# Side-chain changes in a nanobody modelled against pyridoxal phosphate homeostasis protein

An arginine on a β-strand, with a glutamate nearby, marks this site on the pyridoxal phosphate homeostasis protein of Eubacteriales. The site also takes in other strands, several loops and an alanine-rich helix end. The binder is a 121-residue nanobody (VHH), numbered sequentially rather than by an antibody scheme. All structures and binding outcomes are in silico predictions, not measurements.

Target sequence: MNKCALQSSANEKEDNQLTALIPEANKQREAEIQKAYETLQEDIRQSAVRAGRPADSVRLIAVTKNFGTADIDAILALGHTELGENRVQEMNSKIDYYTERNQLYSWHMIGTLQRNKVRQIVGRVAMIHSVDSLPLLKEIEKRSAEAACVTEVLLQVNISLEESKHGFTSAEIAPLLQKRDKFPHIRFRGLMTMAPHYDDPEQTRPIFRAARLLQEKLSTDLNLPDFDQLSMGMTNDYHQAIEEGSTMLRVGSAIFGSRYQ

Starting nanobody: QVQLVESGGGLVQAGGSLRLSCTASGYDFSIERMAWYRQAPGKERELVAAIIYTGSTSYADSVKGRFTISRDNTKNTVSLQMDSLKPEDTAVYYCNAFVYLRGRPVVFHFWGQGTQVTVSS

Every change is made in the nanobody. Each mutant is built on and compared with the current lead, which is initially the starting design.

## p.Ser58Ala

The CDR2 change p.Ser58Ala ranks better and becomes the current lead. Ser58 hydrogen-bonds to the backbone of target Glu146 and lies against Ala147 and Ala148. Alanine gives up the bond but keeps the packing, suggesting that a methyl group suits this small nonpolar patch better than a hydroxyl that must shed water.

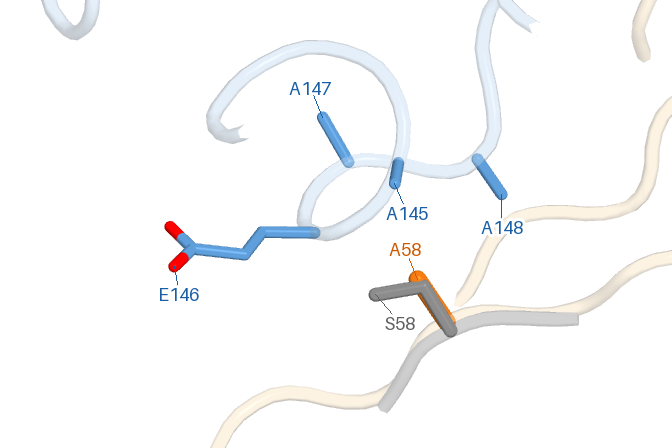
The p.Ser58Ala change beside target Glu146, Ala147 and Ala148, with the old side chain gray, the new one orange and target residues blue. Dashes in these pictures mark polar contacts in a single prediction; a bond that most other predictions lack is treated as absent in the text.

## p.Ala58Ser and p.Tyr100Phe

Together, p.Ala58Ser and the CDR3 change p.Tyr100Phe rank far worse. Ser58 regains its bond to target Glu146 but leaves Ala147. Tyr100 hydrogen-bonds to target Glu152 and Arg187, which phenylalanine, lacking the hydroxyl, only grazes. Binder His109 also loses target Tyr105. The missing hydroxyl probably adds to the cost of restoring serine.

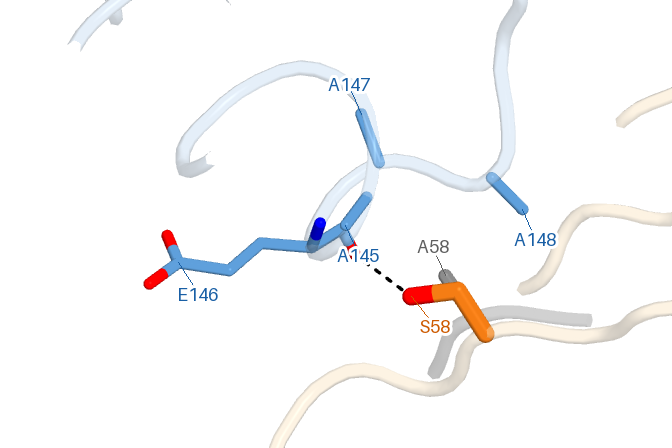
The p.Ala58Ser change beside target Glu146, Ala147 and Ala148.

## p.Tyr100Val and p.Phe108Tyr

The CDR3 pair p.Tyr100Val and p.Phe108Tyr is predicted to diminish binding. Valine, short and nonpolar, makes no lasting target contact. Phe108 nestles among target Thr81, Leu104, Tyr105 and Ser106; tyrosine adds a hydrogen bond to Thr81 but loses Tyr105. Binder Arg104 no longer bonds to Thr81, while binder Val107 and His109 lose target Ala126 and Tyr105, respectively. The cost cannot be assigned to either change alone.

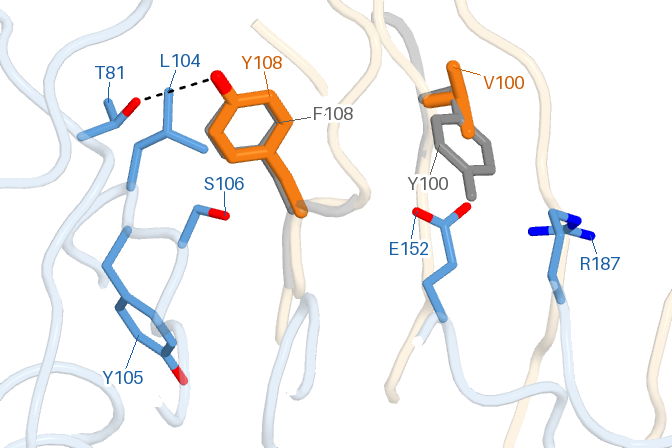
The p.Tyr100Val and p.Phe108Tyr changes with target Glu152, Arg187, Thr81 and Tyr105.

## p.Arg33Gln

In CDR1, p.Arg33Gln is strongly disfavored by the calculation. Arg33 hydrogen-bonds to the backbone of target Ala147 and Ala148 and rests on Cys149. With the shorter, neutral glutamine, the complex cannot be modelled reliably. Arginine's reach and charge plausibly suit the carbonyl groups exposed where the target helix ends.

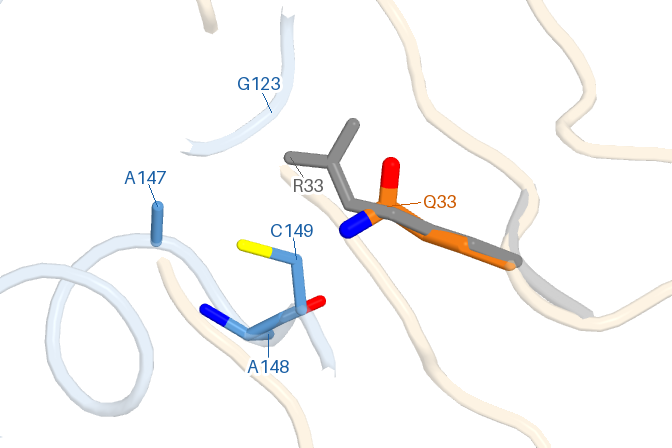
The p.Arg33Gln change, superimposed on the earlier design's pose, near target Ala147, Ala148 and Cys149.

## p.Arg33Lys and p.Tyr100Phe

Combining p.Arg33Lys with p.Tyr100Phe is predicted to be strongly deleterious, and no dependable binding arrangement emerges. Lysine keeps the charge but lacks the flat guanidinium group that meets the target backbone. Phenylalanine again removes the hydroxyl serving target Glu152 and Arg187, so lysine's own effect is unresolved.

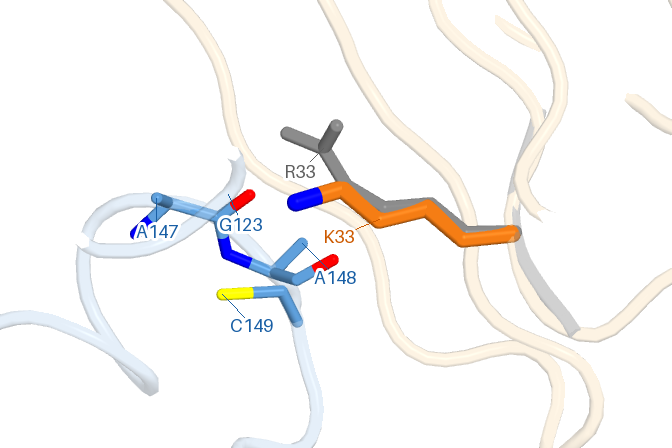
The p.Arg33Lys change, overlaid on the earlier design's pose, near target Ala147, Ala148 and Cys149.

## p.Ile52Met

The CDR2 change p.Ile52Met ranks far worse. Ile52 sits against target Ala148 and Cys149, whereas the methionine mutant has no well-defined placement. Both side chains are hydrophobic, so isoleucine's compact, β-branched shape may be what matters.

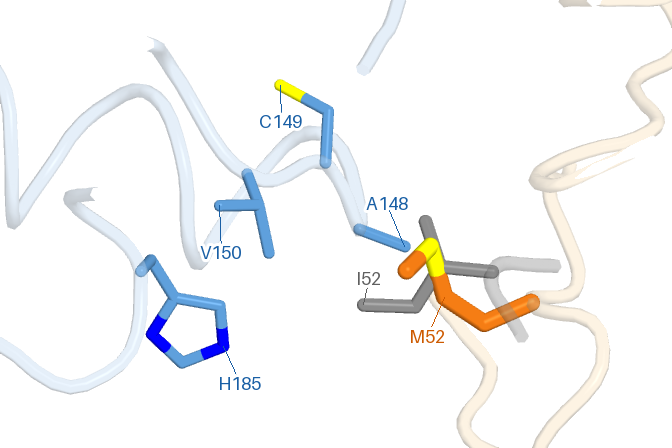
The p.Ile52Met change beside target Ala148 and Cys149.

## p.Arg33Met

The change p.Arg33Met is predicted to diminish binding sharply. Methionine could mimic arginine's aliphatic stem against target Cys149, but cannot donate hydrogen bonds to the backbone of Ala147 and Ala148. The position of the nanobody becomes uncertain, consistent with a need for the guanidinium group.

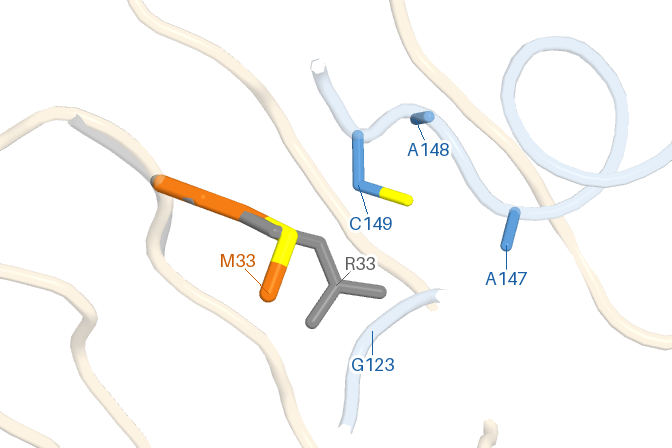
The p.Arg33Met change, placed on the earlier design's pose, near target Ala147, Ala148 and Cys149.

## p.Phe108Arg

The calculation heavily disfavors p.Phe108Arg, which yields no trustworthy complex. A flexible, charged side chain is probably a poor substitute for the ring lodged against target Thr81, Leu104 and Tyr105.

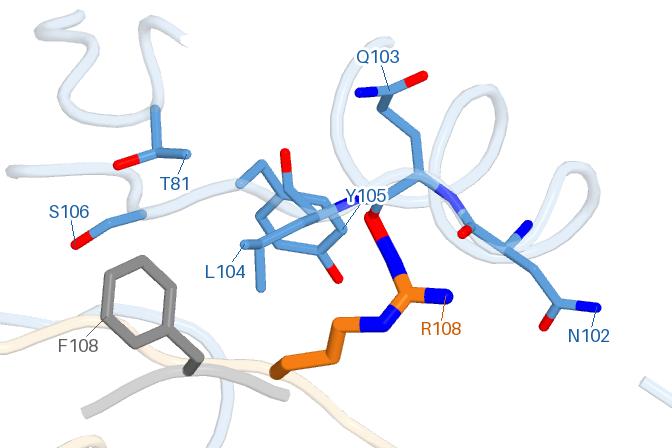
The p.Phe108Arg change among target Thr81, Leu104, Tyr105 and Ser106.

## p.Tyr100Glu

On its own, p.Tyr100Glu ranks worse. Glutamate might in principle pair with target Arg187, but it holds no stable contact. It is shorter than tyrosine and shares the charge of target Glu152. The site appears to prefer a long-reaching hydroxyl that can both donate and accept hydrogen bonds.

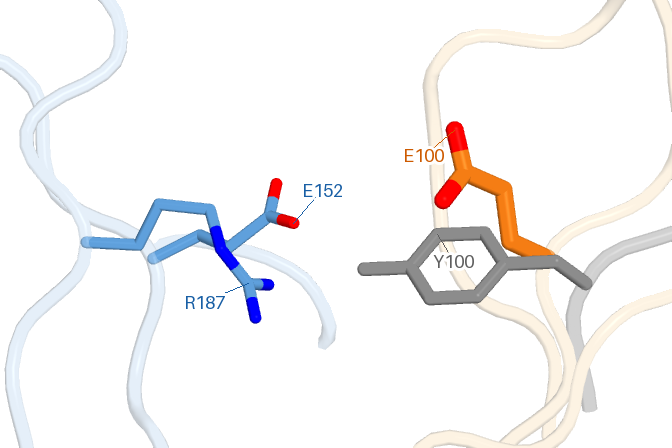
The p.Tyr100Glu change facing target Glu152 and Arg187.

## p.His109Phe

In CDR3, p.His109Phe is predicted to boost binding greatly, and this mutant becomes the current lead. His109 touches target Tyr105 and Arg124; phenylalanine instead lies along Arg124, Val125 and Ala126. Its larger, nonpolar ring probably covers this loop more effectively, outweighing the loss of contact between binder Phe108 and target Ser106.

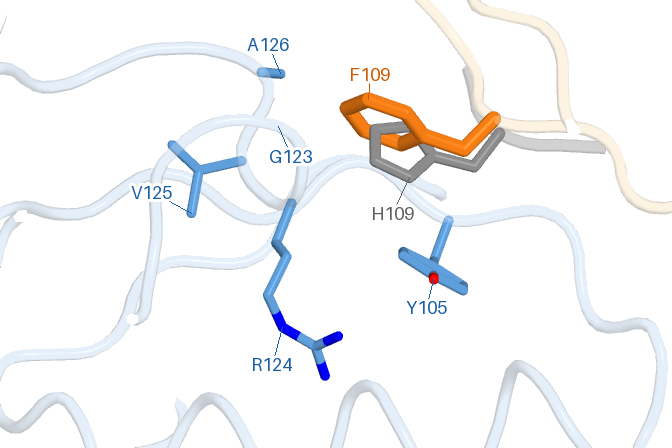
The p.His109Phe change beside target Tyr105, Arg124, Val125 and Ala126.

## p.Ala58Ser and p.Phe109Asn

The mutant carrying p.Ala58Ser and p.Phe109Asn ranks far worse. Ser58 recovers its bond to target Glu146. The small, polar Asn109 abandons target Arg124 to Ala126 for Tyr105, which binder Phe108 loses. New contacts from binder Phe98, Pro105 and Val106, to target Arg124, Arg189 and Ala126 respectively, do not compensate. Both changes put polar groups where nonpolar ones are favored, and both may contribute.

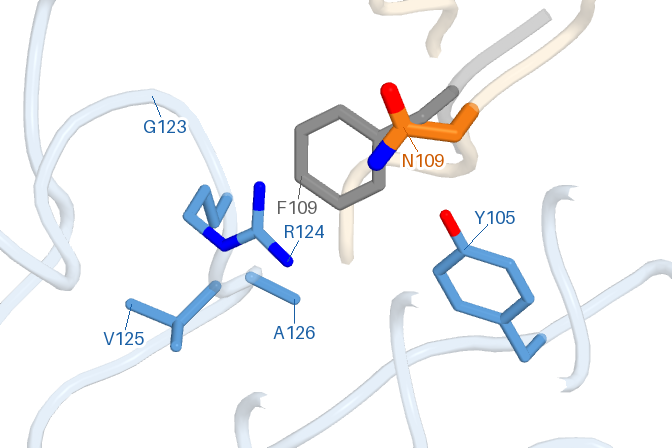
The p.Phe109Asn change beside target Tyr105, Arg124, Val125 and Ala126.

## p.Tyr53Trp and p.Tyr100Asp

Pairing p.Tyr53Trp in CDR2 with p.Tyr100Asp is predicted to be highly deleterious, leaving the binding mode unresolved. Tyr53 only brushes target Val150 and Arg187, and tryptophan adds bulk there. Aspartate, shorter still than glutamate, is unlikely to replace the bonds of Tyr100 to target Glu152 and Arg187. The effects are not separable.

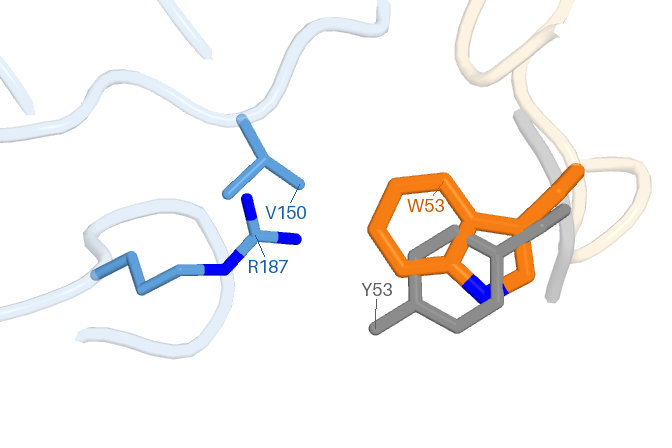
The p.Tyr53Trp change near target Val150 and Arg187.

## p.Glu32Asp and p.Val106Ser

The combination of p.Glu32Asp in CDR1 and p.Val106Ser in CDR3 is predicted to be beneficial, and both are carried into the current lead. Asp32 preserves the salt bridge to target Arg187 with a shorter side chain. Val106 merely leans on target Glu82, whereas serine hydrogen-bonds to Glu82 and Arg59. Binder Phe109 also picks up target Tyr105. A hydroxyl between opposite charges is a plausible source of the gain, although neither change is tested alone.

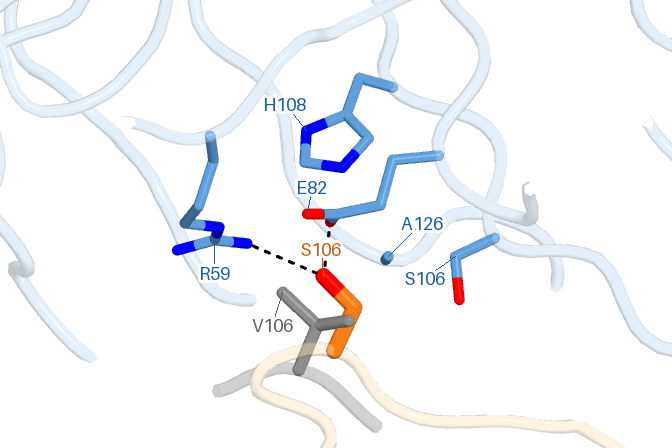
The p.Val106Ser change beside target Arg59 and Glu82.

## p.Arg33Tyr and p.Ile52Leu

Introduced together, p.Arg33Tyr and p.Ile52Leu rank far worse and give no reliable model of the complex. Tyrosine removes the guanidinium group, and leucine moves the branch point outward. Both positions face target Ala148 and Cys149, and either change could spoil the fit.

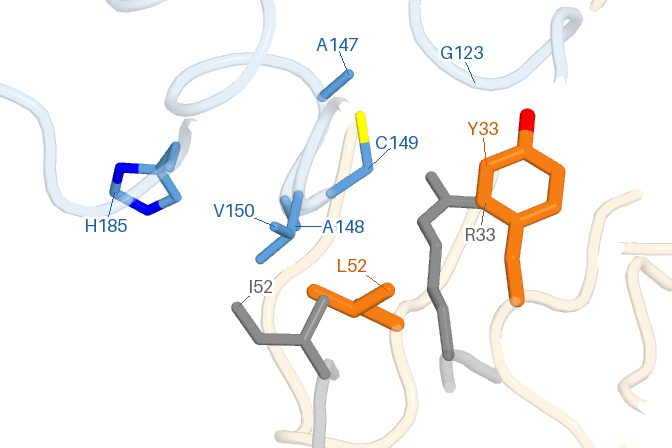
The p.Arg33Tyr and p.Ile52Leu changes around target Ala147, Ala148 and Cys149.

## p.Ile52Phe

The change p.Ile52Phe is disfavored by the calculation. The ring keeps isoleucine's contacts with target Ala148 and Cys149, and binder Leu101 and Phe109 gain target Leu104 and Gly123, respectively. However, binder Arg33 loses target Cys149, Ala58 loses Ala147, and Tyr53 loses the hydrogen bond it makes to Arg187 in the current lead. The ring seems to displace its neighbors, again pointing to shape.

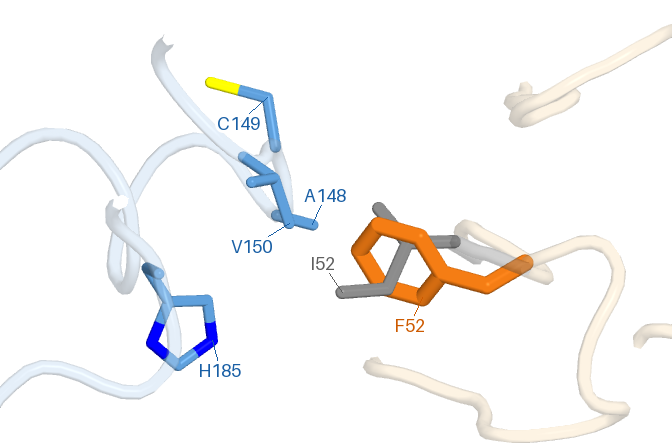
The p.Ile52Phe change beside target Ala148 and Cys149.

## Final design and site preferences

The best design carries p.Glu32Asp, p.Ser58Ala, p.Val106Ser and p.His109Phe. It ranks far better than the start, and its interface is predicted with confidence.

Final nanobody: QVQLVESGGGLVQAGGSLRLSCTASGYDFSIDRMAWYRQAPGKERELVAAIIYTGSTAYADSVKGRFTISRDNTKNTVSLQMDSLKPEDTAVYYCNAFVYLRGRPSVFFFWGQGTQVTVSS

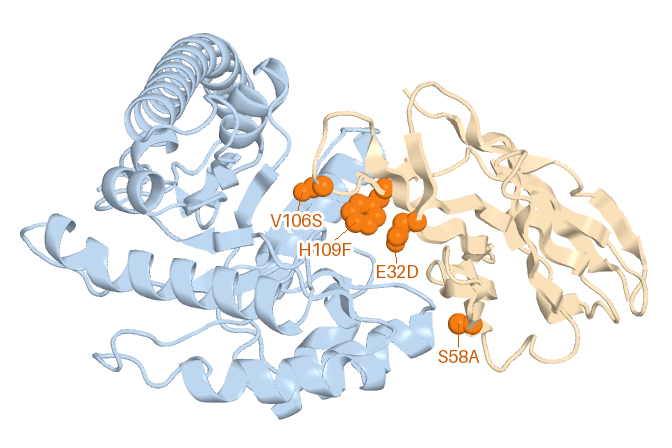
The final complex, with the target pale blue, the nanobody pale orange and side chains that differ from the start as orange spheres.

At target Ala147 to Cys149, the predictions favor a binder with arginine at position 33 to bond to the backbone, β-branched isoleucine at 52 and a small nonpolar alanine at 58. Along target Leu104, Tyr105 and the Arg124 loop, they favor phenylalanine at binder positions 108 and 109, with His109 to Phe giving the largest gain.

The charged parts of the site are predicted to suit hydroxyl groups: binder Tyr100 for target Glu152 and Arg187 and, less certainly, binder Ser106 for target Arg59 and Glu82. An acid at binder position 32 pairs with Arg187 in both the starting and final designs.

The predictions argue against replacing binder Arg33 or Tyr100, reshaping Ile52, placing arginine at 108, or using polar side chains at 58 and 109. An added hydrogen bond is not necessarily a predicted gain, as serine at 58 illustrates.